Tuning an antibody against ribosomal protein S8

The starting design was an antibody Fv, modelled with its loops spread across helices and loops of 30S ribosomal protein S8 from Halobacteriales. Every structure and every effect on binding described here is a computer model's estimate, and none was measured.

Target sequence: MDDQAIKNEIVYAMVRKRITGGNKKQVTTIVGMPLPSHLEGRGKALIDDLVQDGVVERYGGGHRANVRLSSLDAGVAYLRANDGEVPFGFE

Starting design: VH: QITLKESGPTLVKPTQTLTLTCTFSGFSLSARRGRDSWIRQPPGKALEWLALITHYGFNANNPSLKSRLTVTKDTSKNQVVLTMTNMDPVDTATYYCARREGAAAHTYWGQGTLVTVSS VL: DIQMTQSPSSLSTSVGDRVTITCRASQGDDSMLAWYQQKPGKAPKLLIYETSKLLSGVASRFSGSGSGTDFTFTISSLQPEDVATYFCQQHMDYILTFGQGTKLEIK

Backbone model:
């Protein structure tokens, strides 16, 4: 499984669920929602890459850190730039 | 027009490995974004999602069956292939391939193929 | 683990009657719910996507509504050709989940 495919699936799910603005979710929720359990550990590590890229923002620390997209537009742009799938209604 | 067709054996014995092929017609898998699923329906029972694969190579299997399932995509043959190990009589079902593009709903379905597992 | 609870499991009613079928998701507020019709020996046919949007070519007597966890499918005036099993489908995680279906018959 390519890391970019996992990142695409995470961002796809966050855009589809509108995880932005005041809508923040725990990292465990964000990776568990789109990913099979054996990929959740890798997904958590890849959240750091998405934060470094600026498409995802992290709030709080420790085991209860929350994340959101920087904006819906940032999420859509990320998917287009990385050959991802844009959810219906966000084109 | 876009069509999907399942092919493979209709009768397998318990413990055997099932291989089913979904062949797409009317478009090229390499040219179109979307995700493809394998879905089964035991006679008279509810649909059960088995696995998906996306155009960018993300694959996920139903966790109740995950160690038994392998899904691959061969864009040169315009095919998606399901392999399911250790078949059992409870796996007797009609197996469908289906495709969705953008929406969370499968617009395109194959006709289905009944696979019977018996000695 | 998202569960779809569909009711009723079967329904027998008359031509011209209004039919209502419901689905409840165990969690979520995703409006990407779909409704399918399946006739015996046939593949499922998509009728409604995104909770309320009719697929092109589907009769206008079919409609869908709902939000959050509660969703409704309606046939405004039942026709003989509507005898089938109807079921919902949604996803909140990577697993696609289907309702167990409602078998619709004409008295």
């Amino acid at each position: 499984m390519d890391d970019q495919a996992i990142k695409n699936e995470i961002v796809y799910a966050m855009v589809r669920k509108r995880i932005t603005g005041g809508n923040k979710k725990q990292v465990t929720t964000i990776v568990g929602m789109p990913l099979p359990s054996h990929l959740e550990g890798r997904g958590k590590a890849l959240i750091d890459d998405l934060v470094q890229d600026g498409v995802v923002e992290r709030y709080g620390g420790g085991h209860r850190a929350n994340v959101r997209l920087s904006s819906l537009d940032a999420g859509v742009a990320y998917l287009r730039a990385n050959d991802g799938e844009v959810p219906f209604g966000f084109e | 027009q876009i069509t999907l067709k399942e092919s493979g054996p209709t009768l397998v014995k318990p413990t055997q490995t099932l291989t089913l092929t979904c062949t797409f017609s009317g478009f090229s898998l390499s040219a179109r974004r979307g995700r493809d699923s394998w879905i089964r329906q035991p006679p008279g029972k509810a649909l059960e999602w088995l696995a998906l694969i996306t155009h960018y190579g993300f694959n996920a299997n139903n966790p109740s069956l995950k160690s038994r399932l392998t899904v691959t995509k061969d864009t040169s043959k315009n095919q998606v292939v399901l392999t399911m190990t250790n078949m059992d009589p409870v796996d007797t079902a009609t197996y469908y391939c289906a495709r969705r593009e953008g929406a969370a709903a499968h617009t395109y379905w194959g006709q289905g193929t009944l696979v019977t597992v018996s000695s | 683990d998202i569960q779809m609870t569909q009711s009723p499991s079967s329904l027998s009613t008359s031509v011209g009657d209004r039919v209502t079928i419901t689905c409840r998701a165990s969690q979520g507020d995703d409006s990407m719910l779909a409704w399918y019709q399946q006739k015996p020996g046939k593949a499922p046919k998509l009728l409604i996507y995104e909770t309320s949007k009719l697929l092109s070519g589907v009769a206008s007597r079919f409609s869908g509504s709902g939000s959050g966890t509660d969703f409704t499918f309606t046939i405004s005036s039942l026709q003989p050709e509507d005898v089938a099993t109807y079921f919902c489908q949604q996803h909140m995680d990577y697993i696609l989940t289907f309702g167990q279906g409602t078998k619709l018959e004409i008295k």

HC and LC mark the antibody's heavy and light chains, and numbering runs sequentially along each chain instead of following an antibody scheme. The heavy chain faced an acidic patch, where HC R33 formed a salt bridge with target D83 and HC R35 paired with target E9 and E85. HC H55 hydrogen-bonded to the backbone of target D83. HC Y56 and HC F58 lay against the target helix carrying A5 and E9, HC A60 rested on target P36, and HC G102 made a backbone hydrogen bond with target F88.

On the light chain, LC D30 paired with target K17, LC H91 hydrogen-bonded to target R16, and LC Y49 leaned on target F88. LC Y94 ran along the target from M33 to P36. Each new design made one swap in the incumbent, the best design up to that point.

The first design carried HC A104P, in CDR-H3. Relative to the start, it seemed to favor complex formation in the model. The alanine had made no lasting contact and the proline only grazed target R16, while HC H55 picked up contact with target G84. Proline restricts the backbone and may have steadied the loop, though the contacts alone did not establish that. This design became the incumbent.

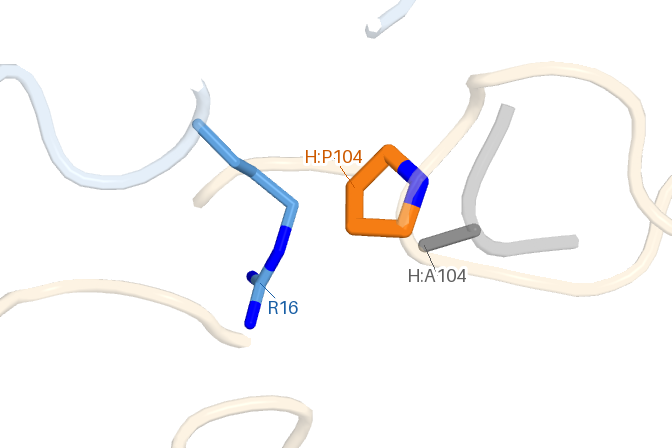
HC A104P beside target R16, with the old side chain in gray, the new one in orange and the target in blue. Throughout, dashed lines are the polar contacts of just the one model drawn; some don't hold up in repeat predictions, and the text doesn't count them.

Next came HC Y56E, in CDR-H2, which pushed predicted binding sharply downward. The tyrosine had nestled against target A5, N8 and G84 and hydrogen-bonded to target E9. With glutamate, the model found no convincing way to seat the antibody. Losing the ring and bringing a negative charge toward an acidic patch were both plausible causes, and the swap was dropped.

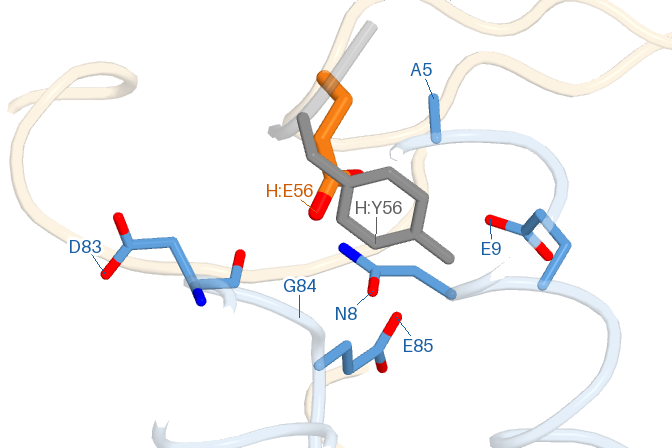
HC Y56E with target A5, N8, E9 and D83 through E85.

Following HC F58I, the antibody was expected to bind far less tightly than the incumbent. The phenylalanine had sat among target M1, A5, E9 and L35, whereas the isoleucine version had no reliable placement. Isoleucine is also hydrophobic, but it is shorter and branched, so greasiness alone was apparently not enough. The phenylalanine stayed.

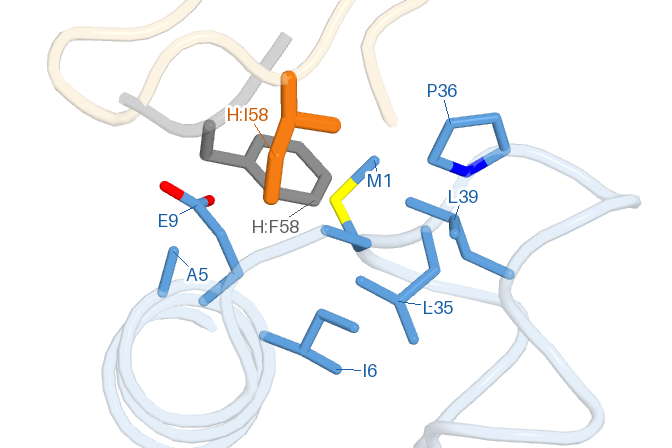
HC F58I with nearby target residues, including M1, A5, E9 and L35.

Compared with the incumbent, LC M92D in CDR-L3 was predicted to favor the complex. Methionine had only skimmed target R16, K17 and M33, while aspartate formed a salt bridge with target K17. This part of the target is basic, so a negative charge probably made better use of it than a loosely placed hydrophobic side chain. The new incumbent carried both HC A104P and LC M92D.

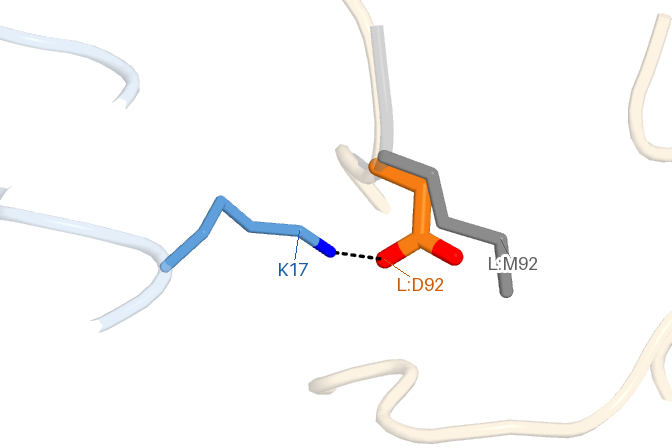
LC M92D beside target K17.

HC R33L, in CDR-H1, moved computed binding downward. The arginine's salt bridge with target D83 gave way to faint contact between leucine and target D83 and G84. Leucine has no charge to offer a carboxylate, which likely explained the loss. The incumbent stood.

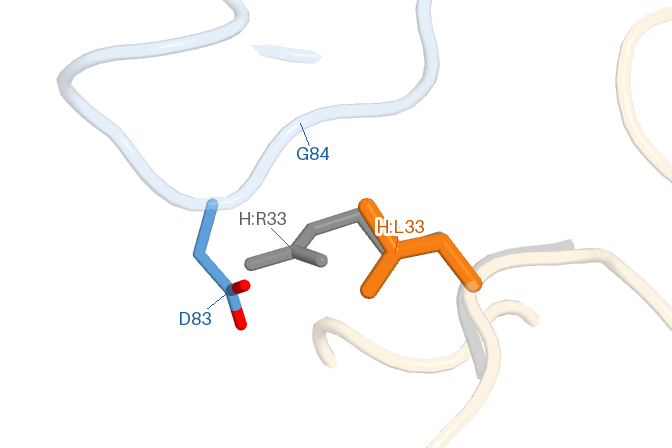
HC R33L beside target D83 and G84.

With HC R33F at the same position, the antibody was predicted to hold the target much less tightly. The ring did lie against target D83, but the salt bridge was gone, and HC F58 traded contact with target A5 for target P36. Neither hydrophobic replacement was kept, and together they suggested that arginine's charge mattered more here than covering surface.

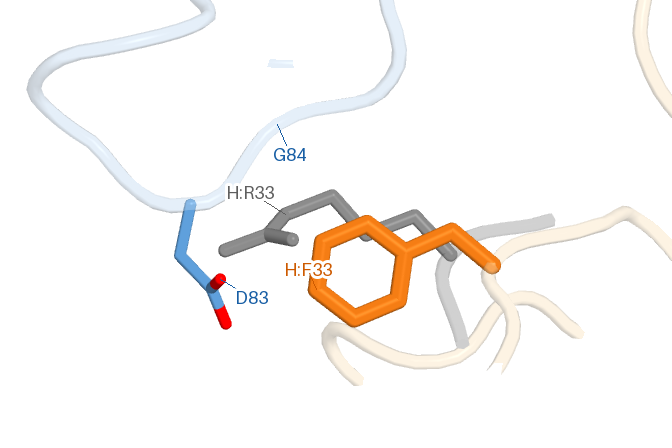
HC R33F next to target D83 and G84.

Against the incumbent, HC N59A appeared to disfavor the modelled complex and was set aside. Asparagine and alanine both merely brushed target M1, so the local contacts did not explain it. Farther away, HC G102 lost the backbone hydrogen bonds it had in the incumbent with target E85 and F88, and HC A103 came off target F88. New contacts, including a hydrogen bond from HC R100 to target Y12, apparently did not compensate.

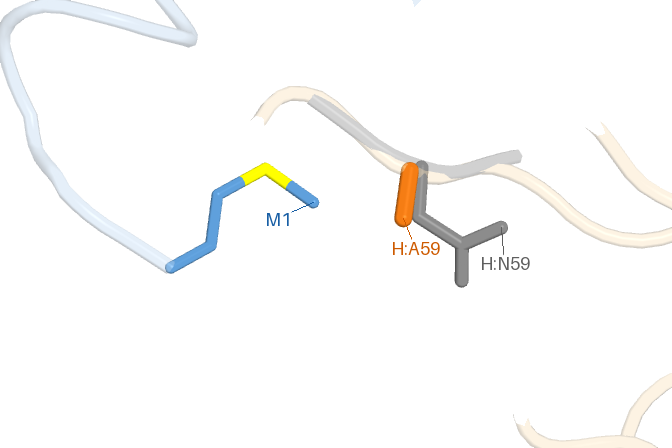
HC N59A beside target M1.

HC F58I then came up again, now in the incumbent containing LC M92D, and it drove predicted binding steeply down. Once more, removing the ring from among target M1, A5, E9 and L35 left no trustworthy structure of the complex. The added salt bridge on the light chain did not rescue the swap.

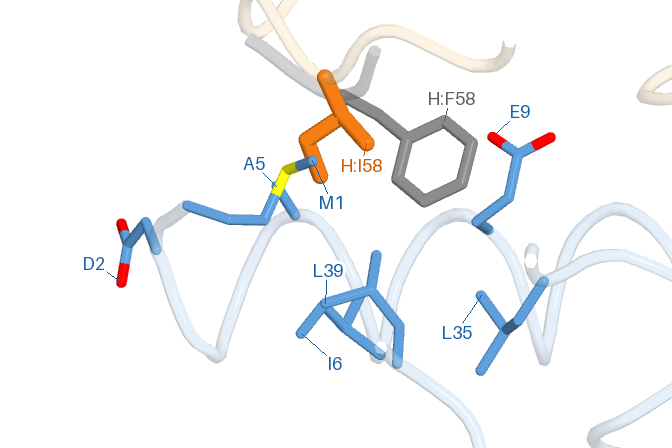
HC F58I laid onto the earlier design's pose, with target residues including M1, A5, E9 and L35.

After HC H55S, the expected grip on the target was weaker. Histidine had hydrogen-bonded to the backbone of target D83 and rested against target G84 and E85. Serine, presumably too short to reach, made no consistent contact. HC R33 and HC Y56 gained contacts with that target loop, but HC G102 lost its bond to target E85 and LC H91 lost a bond to target R16. The histidine was retained.

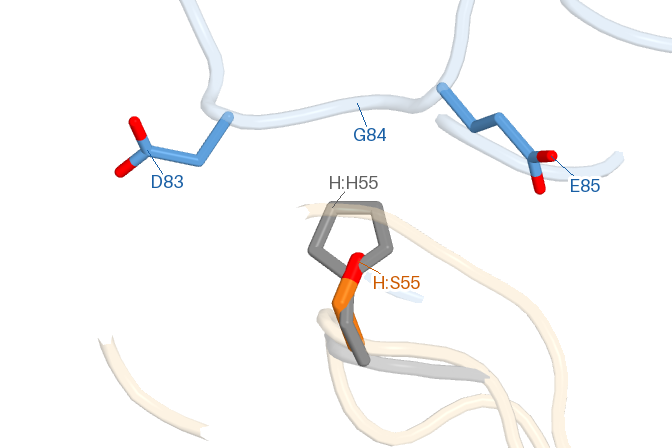
HC H55S with target D83, G84 and E85.

Relative to the incumbent, HC A60T strongly disfavored complex formation in the prediction. Alanine had sat against target P36, while threonine only glanced off target M33 and P34. HC H55 lost its hold on target D83 and E85, and HC Y56 switched its hydrogen bond from target E9 to the backbone of target D83. The larger, branched side chain may have nudged the whole loop out of position, and it was not carried forward.

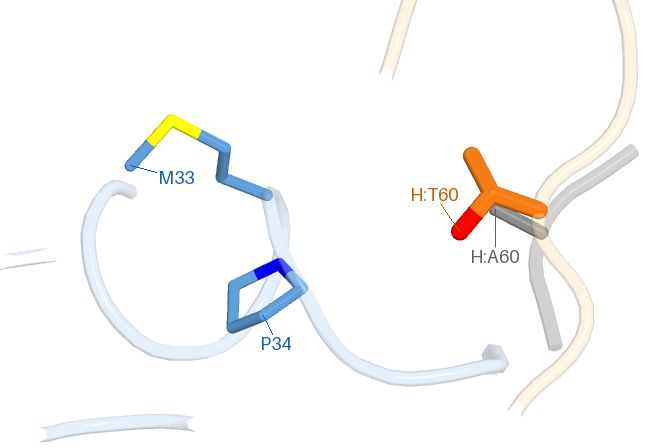
HC A60T with target M33 and P34, the old binder laid onto the new pose.

HC Y56L sent modelled binding a long way down. Leucine kept the contact with target A5, but not those with target N8 and G84 or the hydrogen bond to target E9. Neighboring HC R35, HC H55 and HC F58 lost contacts too. Taken with the glutamate result, this suggested that the site wanted tyrosine's combination of a broad ring and a hydrogen bond donor, and the tyrosine remained.

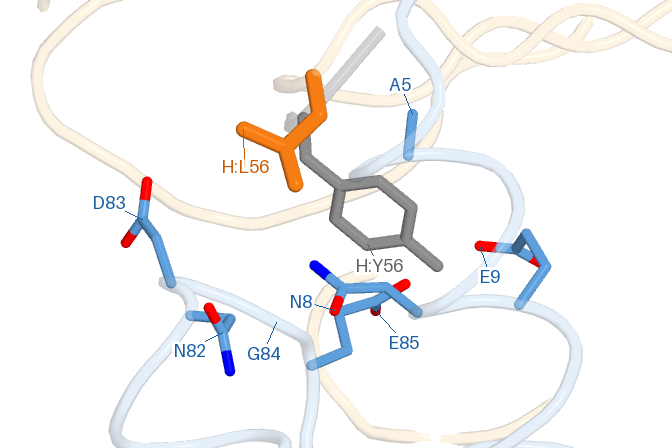
HC Y56L with target A5, N8, E9 and N82 through E85.

Following HC F58R, the design was computed to bind far more weakly and was discarded. Phenylalanine's contacts with target M1, A5, E9 and L35 gave way to a complex too uncertain to interpret. Arginine has plenty of length, but its charged tip was probably a poor match for this largely nonpolar spot.

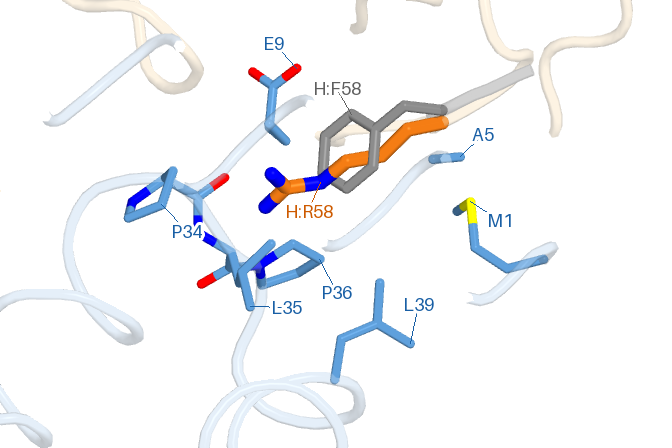
HC F58R laid onto the earlier design's pose, with target residues including M1, A5, E9 and L35.

HC G102K, in CDR-H3, seemed to leave predicted complex formation about where it was. Glycine's backbone had hydrogen-bonded to target E85 and F88, whereas lysine made only passing contact with target F88. Among other shifts, HC R33 and HC R35 settled against target E85, so gains may have offset losses. With no clear advantage on offer, the incumbent kept its glycine.

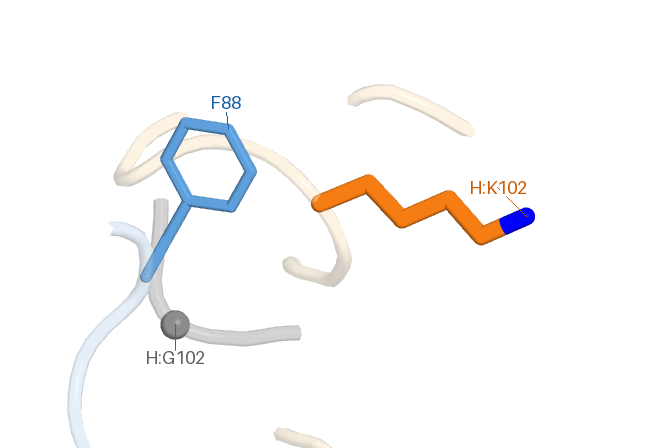
HC G102K beside target F88, the old binder laid onto the new pose.

HC R35Y, in CDR-H1, pushed expected binding downward. Arginine had formed salt bridges with target E9 and E85 and leaned on target Y12. The tyrosine version sat on the target differently, with the new ring against target G54. Losing the positive charge may have removed an anchor for the original orientation, and the swap was not adopted.

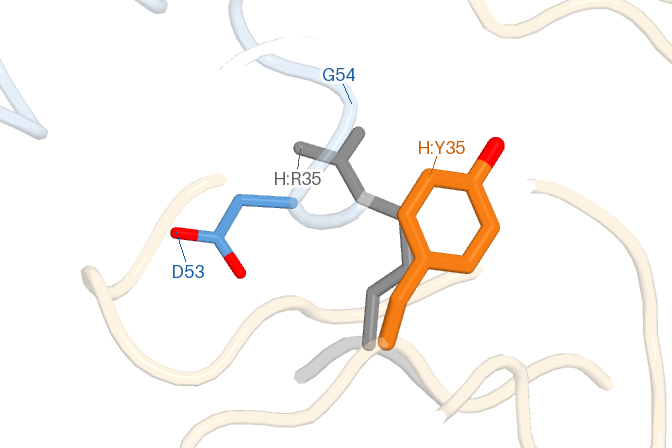
HC R35Y with target D53 and G54, the old binder laid onto the new pose.

With HC F58N, the antibody was predicted to bind much less tightly, so the incumbent was unchanged. The model could not settle on an arrangement once a small polar amide replaced the ring that had touched target M1, A5, E9 and L35. Branched, charged and polar replacements had all fared alike, pointing to a need for phenylalanine's flat, hydrophobic shape.

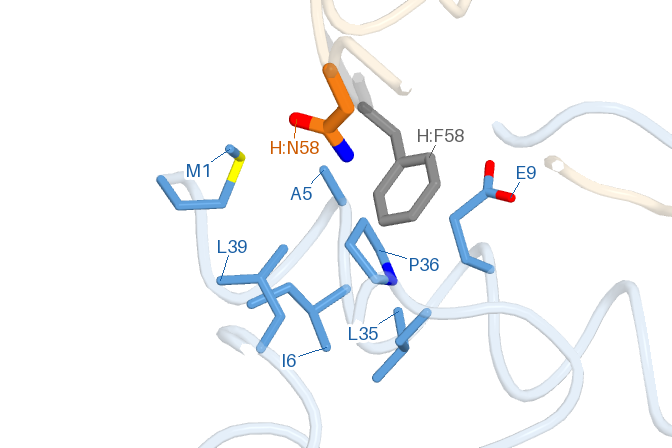
HC F58N with surrounding target residues, including M1, A5, E9 and L35.

Next to the incumbent, LC D30Q in CDR-L1 left complex formation essentially unaffected in the model. Aspartate's salt bridge with target K17 disappeared, and glutamine found no regular partner. LC D92 also paired with that lysine, which may have made the original bridge dispensable. The aspartate stayed in place.

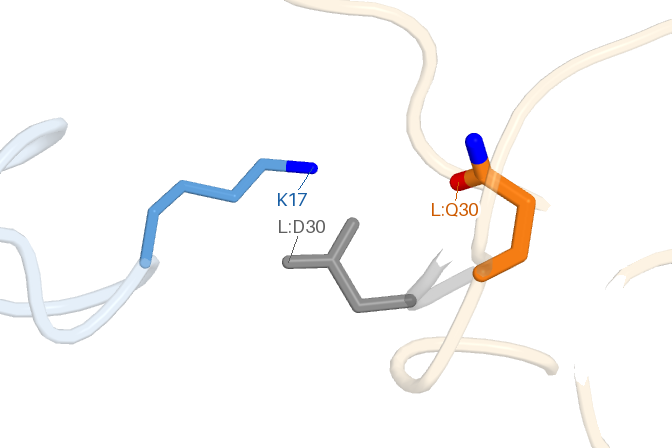
LC D30Q beside target K17.

HC R35F pulled predicted binding far down. Without the arginine that had engaged target E9, E85 and Y12, no dependable pose emerged. As with tyrosine, a neutral ring apparently could not stand in for a positive charge between acidic side chains, and the incumbent held.

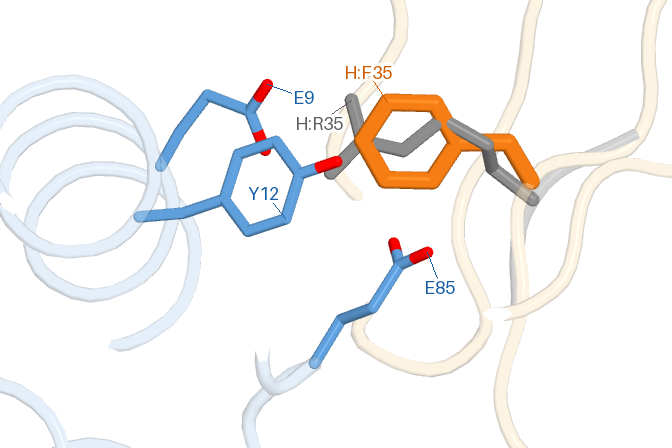
HC R35F laid onto the earlier design's pose, with target E9, Y12 and E85.

The best design overall combined HC A104P and LC M92D. Its predicted binding was far better than the starting design's, and its interface was modelled with confidence.

Final design: VH: QITLKESGPTLVKPTQTLTLTCTFSGFSLSARRGRDSWIRQPPGKALEWLALITHYGFNANNPSLKSRLTVTKDTSKNQVVLTMTNMDPVDTATYYCARREGAPAHTYWGQGTLVTVSS VL: DIQMTQSPSSLSTSVGDRVTITCRASQGDDSMLAWYQQKPGKAPKLLIYETSKLLSGVASRFSGSGSGTDFTFTISSLQPEDVATYFCQQHDDYILTFGQGTKLEIK

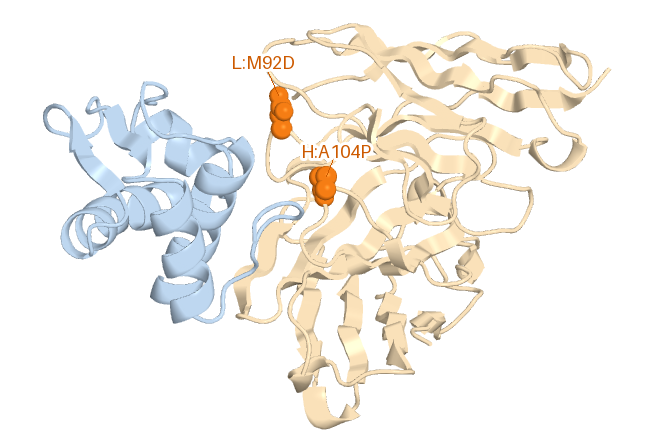
The whole final complex, with the target in pale blue, the binder in pale orange and the side chains that differ from the start as orange spheres.

Against this target, the predictions favor matching charge patch by patch. That means arginines at HC 33 and HC 35 facing target D83, E9 and E85, and an aspartate at LC 92 facing target K17. They also favor aromatic side chains in CDR-H2: histidine at HC 55 against the target's D83 to E85 loop, tyrosine at HC 56 bonding to target E9, and phenylalanine at HC 58 among target M1, A5 and L35. Around these, they prefer a small alanine at HC 60, asparagine at HC 59 and proline at HC 104, the latter two perhaps for loop shape. LC Y49, LC H91 and LC Y94 also lined the interface but were never varied.

There was some freedom at HC 102, which tolerated lysine, and at LC 30, which tolerated glutamine with LC D92 present. What the predictions discourage is trading the CDR-H1 arginines for neutral hydrophobic or aromatic residues, adding bulk at HC 60, shrinking HC 55, or giving up the rings at HC 56 and HC 58, even for other greasy side chains.